# Shaping a minibinder against a Mur ligase C-terminal domain

The most distinctive residue at this site is a loop phenylalanine, set just ahead of an aspartate. The target is a bacterial Mur ligase C-terminal domain-containing protein, possibly just one domain of it, and the binder is an 85-residue helical miniprotein. Nothing here rests on measurement: all structures and binding effects are computed.

Target sequence: MCRVCEQGGVVYVDDSKATSIAALMAGVQMAKGRIRLIAGGLPKGDDPAAARSLLAARVEKVYLIGASAEAFAAAWAGATACEVCGTLERAVARAKAEARPGETVLLSPGTASFDQFKSFEERGERFADLVQKEG

Starting binder: QREREIREQLREIVGAFGSLYQFYRRLGSPRAIRRLARYFLEVMRRPEFAGRREEVARLFIERFGEEEERRFFEEVEREARRQQQ

Structure prediction before any mutation:
Amino acid sequence: MCRVCEQGGVVYVDDSKATSIAALMAGVQMAKGRIRLIAGGLPKGDDPAAARSLLAARVEKVYLIGASAEAFAAAWAGATACEVCGTLERAVARAKAEARPGETVLLSPGTASFDQFKSFEERGERFADLVQKEG
Amino acid sequence: QREREIREQLREIVGAFGSLYQFYRRLGSPRAIRRLARYFLEVMRRPEFAGRREEVARLFIERFGEEEERRFFEEVEREARRQQQ
């Protein structure tokens, strides 16, 4: 888990190596404050419903990307607010627009990245580039 | 080896896309299926997967059956035609 930057009291954290639901949950538990979570991609067959209680407790909103976006929205309906963004670019733009001071924007996908990226490293690098962009 | 890594990635890709396709078909969401097909097309156009269409089809059939492979690839072909317009 790598802190990328802080802007306007919002911390941006890259945990793109979180390629399973269990790893997503560990990332959410380790992050500080209320969380705006970016998740989704190519799932590994584990059950996203396992995260429901933790998301309800810690996550203000989930911004969903990749192939599993609608499946995660269905699994997490009622536990936390979800928005299907599709791409990482849109998810970051939406999260930056809505985040409030004291919150963390966390990329913890819970999935492999091969539907949109060559590797989870590329996904993380792209997140870092996007959050550090002006605006 | 690089070739082994590619084949392992294809198995993971096929498994995940096939399972998501079955889920989205049960959900009754044409939008989710079209999005899934779009992502699949983008993945299969990558240079490291060039020339592997028959291998992907075989892996899909092996895991999900011939009828599911036909249904999914019809959606992929429909999306490919849509992108050309």

Binder helix 1 runs from that phenylalanine, target F114, past the loop residues L42 and P43 to A67 and the helix spanning S68 to A74. Binder helix 2 meets target G66, E70, G86 and D115, and the following loop reaches back to F114. Every swap is in the binder, and each mutant is compared with the parent, meaning the best design so far.

## 1. A16G/L20F

With A16G/L20F, predicted binding deteriorates sharply relative to the parent. Both positions are in helix 1, where A16 rests against target L42 and L20 fits among P43, A67 and S68. The mutant cannot be placed reliably. Glycine tends to loosen helices and phenylalanine may be too bulky here, so either could be responsible.

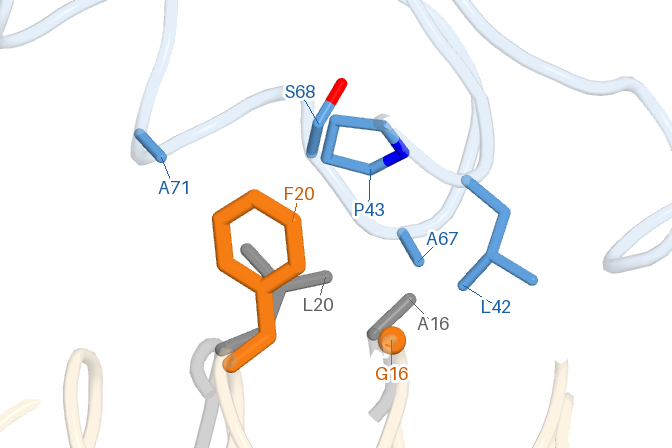
L20F and A16G near target L42, P43, A67 and S68, with old side chains gray, new ones orange and target residues blue. Only one of the repeated predictions is pictured each time, with dashes for its possible hydrogen bonds; the text goes by what most predictions agree on, which may be fewer bonds.

## 2. F17K/R46M

In this binder, F17K/R46M greatly reduces expected binding. The parent's F17 lies against target L42 and A67, while its loop residue R46 hydrogen-bonds to the backbone of F114 and F117. No dependable complex emerges, plausibly because lysine brings charge to a greasy patch and methionine cannot supply those bonds.

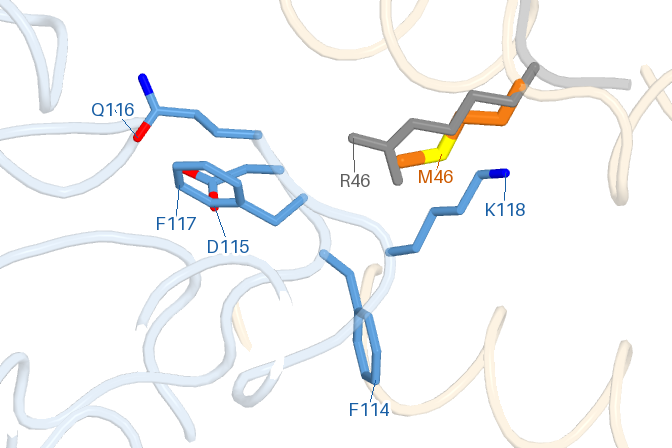
R46M laid onto the earlier design's pose, beside target F114 to K118.

## 3. E12Q/F17Q

Modelling places E12Q/F17Q far below the parent. Binder E12, in helix 1, normally leans on target F114, and the mutant's position is too uncertain to show new contacts. Glutamine keeps the shape of E12, so I suspect the loss of the ring at 17, though neither swap is isolated.

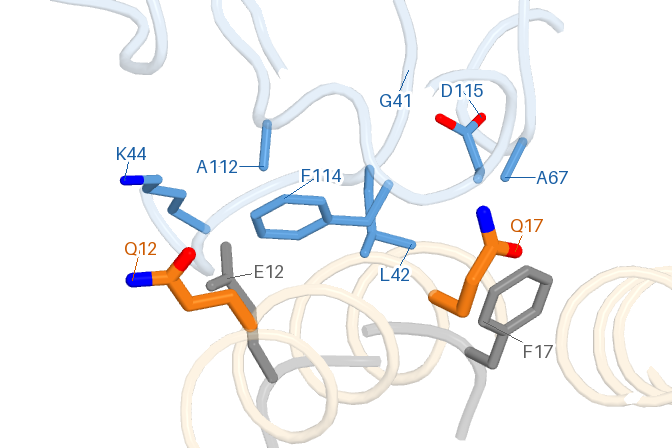
E12Q and F17Q laid onto the earlier design's pose, near target L42, A67 and F114.

## 4. F17Y/V76I

With F17Y/V76I, predicted binding improves, and this mutant becomes the parent. Tyrosine keeps the ring against target L42 and A67 and adds a hydrogen bond to D115. Binder I13 also reaches D115, while Y39 lets go of Q116. Position 76, in helix 4, makes no lasting target contact either way. Tyrosine is the more visible explanation, but the swaps arrive together and both carry forward.

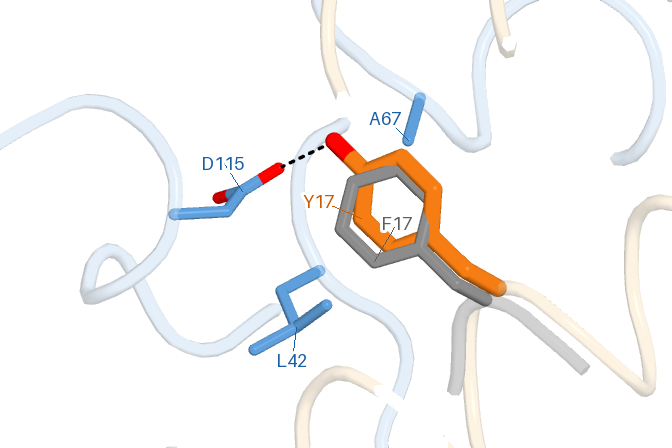
F17Y with target L42, A67 and D115.

## 5. E12V/L20N

E12V/L20N is predicted to reduce binding severely. In this parent, E12 touches target L42, and L20 still sits among P43, A67 and S68. The mutant has no trustworthy placement. Asparagine is polar and a poor helix former, so it seems a weak substitute for leucine on this largely nonpolar surface.

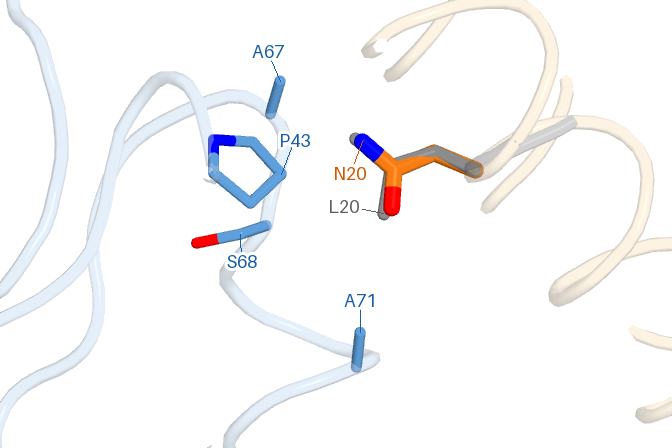
L20N laid onto the earlier design's pose, near target P43, A67, S68 and A71.

## 6. Y24T/R35M

Y24T/R35M ranks far below the parent in predicted binding. Y24, in helix 1, lies against target E70 and A71 and hydrogen-bonds to their backbone and that of A67; threonine only grazes A71. In helix 2, M35 still touches E70 but cannot form arginine's salt bridge. Binder R31 picks up a bridge to E70, apparently too little compensation.

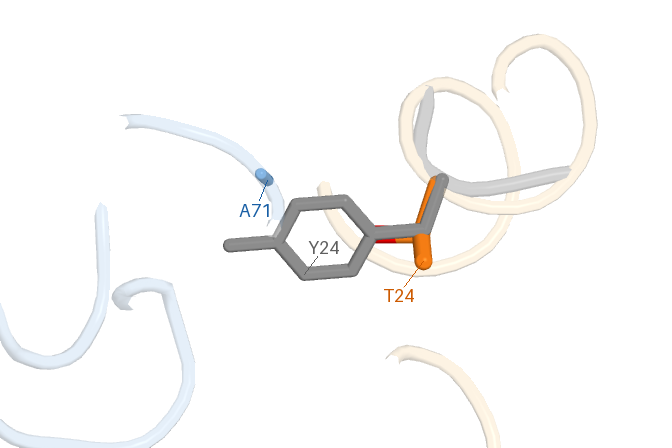
Y24T beside target A71, with the old binder laid onto the new pose.

## 7. Y24Q/R46V

For Y24Q/R46V, computed binding falls steeply, leaving no reliable model of the complex. Glutamine can form hydrogen bonds but lacks the broad ring that Y24 lays on target E70 and A71. Valine cannot replace the bond from R46 to the F114 backbone. Both ends of the interface change, so the cost is hard to assign.

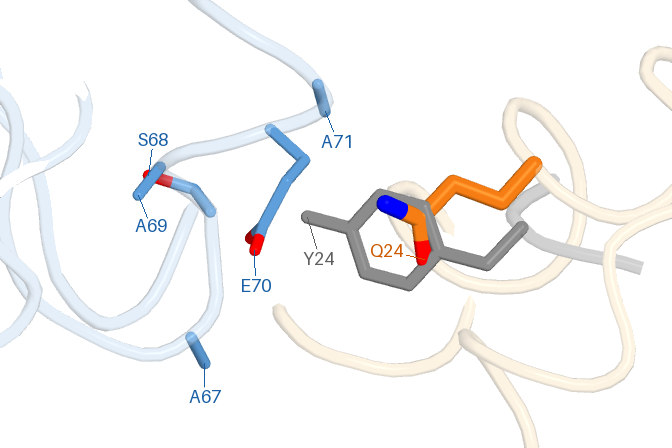
Y24Q laid onto the earlier design's pose, along target A67 to A71.

## 8. Q9V/Y17I

Q9V/Y17I reduces expected binding. Position 9, in helix 1, touches target F114 as either residue. I17, however, keeps only L42, giving up A67 and D115, and binder L36 also loses A67. The likely lesson is that being hydrophobic is not enough at 17, which seems to need the reach of a ring.

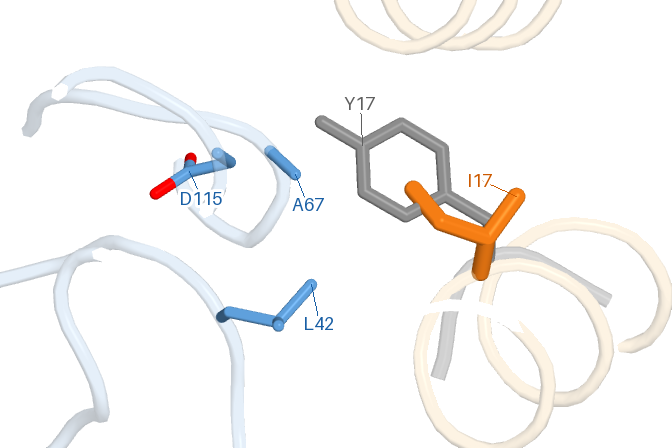
Y17I with target L42, A67 and D115.

## 9. A16V/L20Y

The prediction puts A16V/L20Y far beneath the parent, with no convincing bound arrangement. Binder A16 sits against target L42 and P43, with L20 one helical turn away. Both swaps add bulk where the chains already meet closely, and crowding could keep helix 1 from seating.

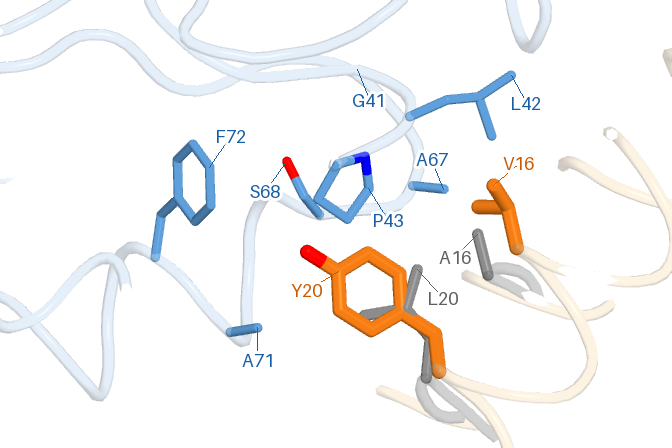
L20Y and A16V near target L42, P43, A67 and S68.

## 10. R11A/Y17F

With R11A/Y17F, predicted binding stays about the same, and the parent is kept. Position 11, in helix 1, has no persistent target contact before or after. F17 touches target L42, A67 and D115 without the hydrogen bond. This suggests the ring matters more than its hydroxyl, and it cautions against crediting that bond alone for mutant 4.

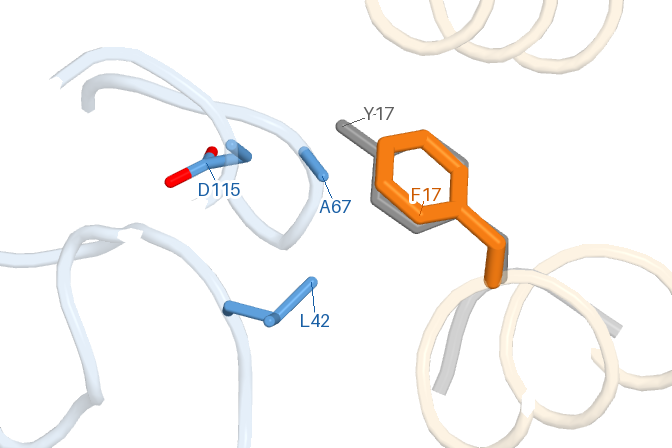
Y17F with target L42, A67 and D115.

## 11. E12F/R46L

In this binder, E12F/R46L cuts modelled binding drastically. F12 spreads beyond target L42 to K44, A112 and F114, but L46 drops its hold on the F114 backbone, and binder Q9, I13 and A16 each lose contact with part of the site. The large ring may displace its neighbors, or the missing bond may simply outweigh the added packing.

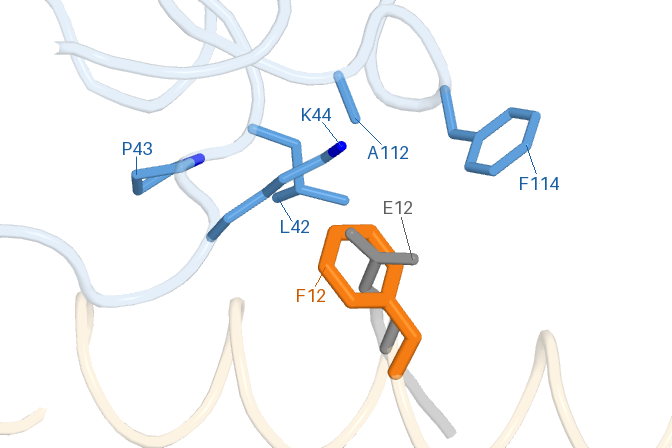
E12F among target L42, K44, A112 and F114.

## 12. F23M/R46E

F23M/R46E lands far below the parent in the calculations and cannot be positioned with confidence. F23, in helix 1, covers target A71 and A74, which flexible methionine may do less well. At 46, glutamate replaces a hydrogen-bond donor with a negative charge, probably a poor partner for backbone carbonyls near the acidic D115.

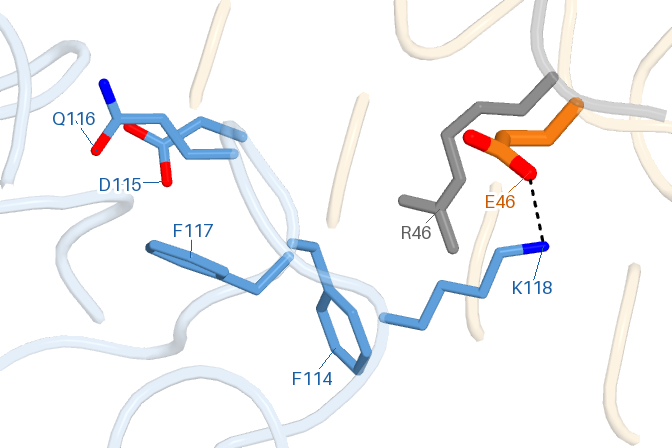
R46E beside target F114 to K118.

## 13. R35H/R46K

With R35H/R46K, predicted binding improves, giving a new parent that carries both swaps. H35 trades the salt bridge with target E70 for a hydrogen bond. K46 bonds to the backbone of both F114 and F117, where the outgoing arginine holds only F114. Binder Y24 loses its bond to the E70 backbone. Lysine's compact charged tip may suit this loop, though histidine could equally contribute.

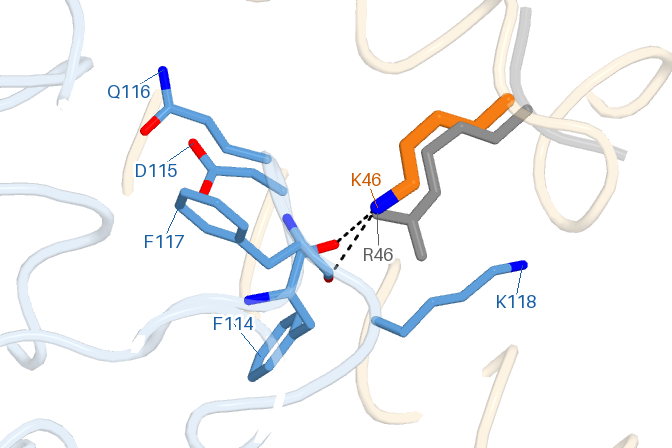
R46K beside target F114 to K118.

## 14. Y17F/Y24M

Y17F/Y24M is expected to weaken binding greatly. F17 keeps target L42 and A67 but loses D115, while M24 touches only A71 and forfeits the backbone bonds to A67 and A71. Binder I13 also slips off F114 and D115. Since Y17F is tolerated in mutant 10, albeit in another background, Y24M is the likelier cause.

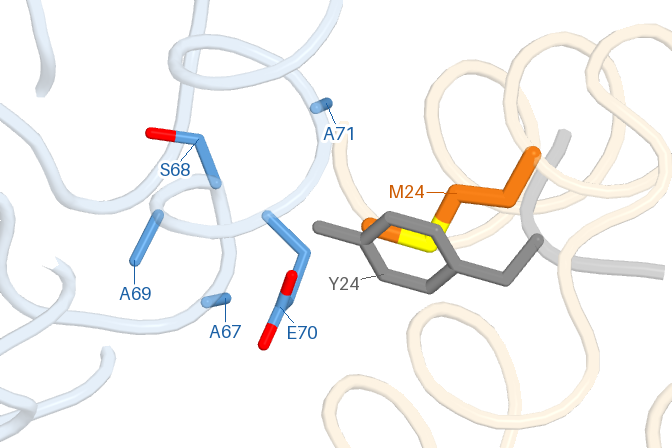
Y24M along target A67 to A71.

## 15. L20F/A32G

Modelling ranks L20F/A32G far under the parent and finds no credible placement. A32, in helix 2, touches target E70, and glycine removes that methyl group. As in mutant 1, phenylalanine may overfill the space by P43, A67 and S68, but again an accompanying glycine clouds the reading.

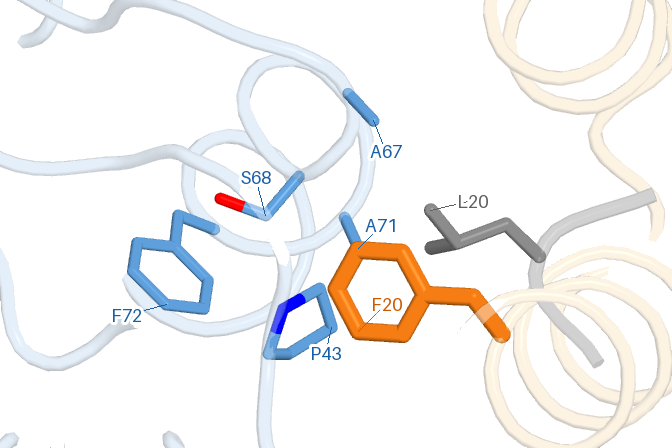
L20F near target P43, A67, S68 and A71.

## 16. I13F/F49V

For I13F/F49V, computed binding deteriorates. I13, in helix 1, spans target L42, F114 and D115, whereas F13 keeps only F114, and binder E12 shifts from F114 to L42. Loop position 49 only brushes F114 as either residue. Isoleucine probably fits this junction better, although V49 might also affect the binder's own packing.

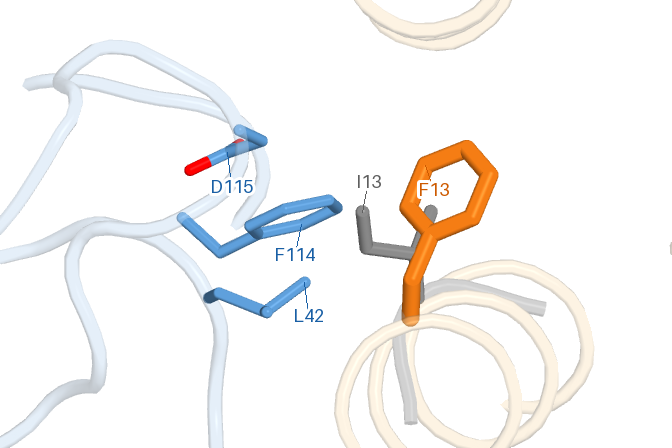
I13F with target L42, F114 and D115.

## 17. E12S/K46L

E12S/K46L brings a large predicted loss of binding, and the complex becomes too uncertain to read. Serine shortens the side chain resting on target F114, and leucine cannot make lysine's bonds to the F114 and F117 backbone. As with the other nonpolar swaps at 46, the missing donor is a reasonable suspect.

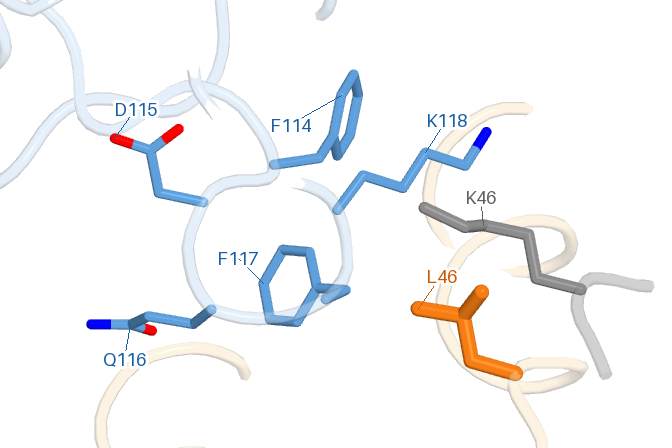
K46L beside target F114 to K118.

## 18. E12V/Y39R

The prediction places E12V/Y39R below the parent. V12 still touches target F114. In helix 2, Y39 lies on G66 and A67 and hydrogen-bonds to the G86 backbone; arginine touches G66 and G86 but loses A67 and the bond. Binder H35 also trades its E70 hydrogen bond for one to G66. A flat ring likely suits this glycine-lined surface better.

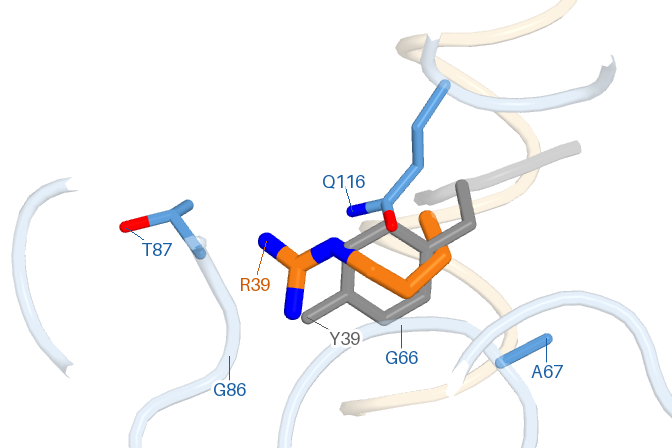
Y39R near target G66, A67 and G86.

## What this target wants

The best design overall is mutant 13, which carries F17Y/R35H/R46K/V76I. It is predicted to bind better than the start, with a confidently modelled interface.

Final binder: QREREIREQLREIVGAYGSLYQFYRRLGSPRAIRHLARYFLEVMRKPEFAGRREEVARLFIERFGEEEERRFFEEIEREARRQQQ

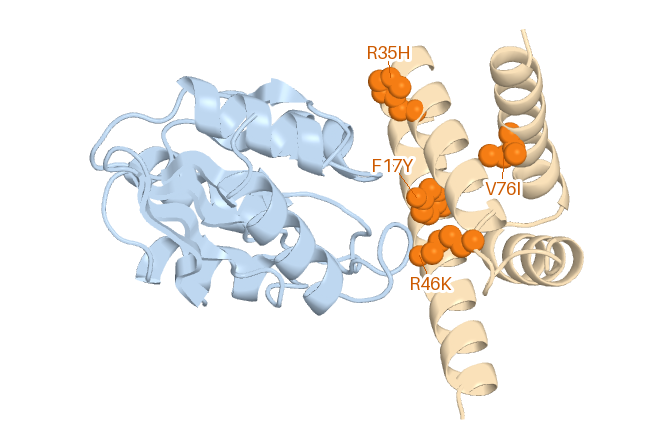
The whole final complex, with the target pale blue, the binder pale orange and side chains that differ from the start as orange spheres.

Because swaps come in pairs, single-position preferences are inferences. The predictions favor a closely fitted nonpolar face on binder helix 1: isoleucine at 13 against target L42 and F114, alanine at 16, leucine at 20 against P43 and A67, and an aromatic ring at 17 and 23. Tyrosine and phenylalanine both serve at 17.

Around that face, they favor hydrogen bonding: binder Y24 to the backbone of target A67 and A71, Y39 to that of G86, a polar partner such as H35 for E70, and a positive donor at 46 for the F114 and F117 backbone, lysine in the best design.

On the modelled evidence, avoid extra bulk at 13, 16 and 20, glycine in the contacting helices, polar residues at 20, nonaromatic ones at 17, 24 and 39, and nonpolar or acidic ones at 46.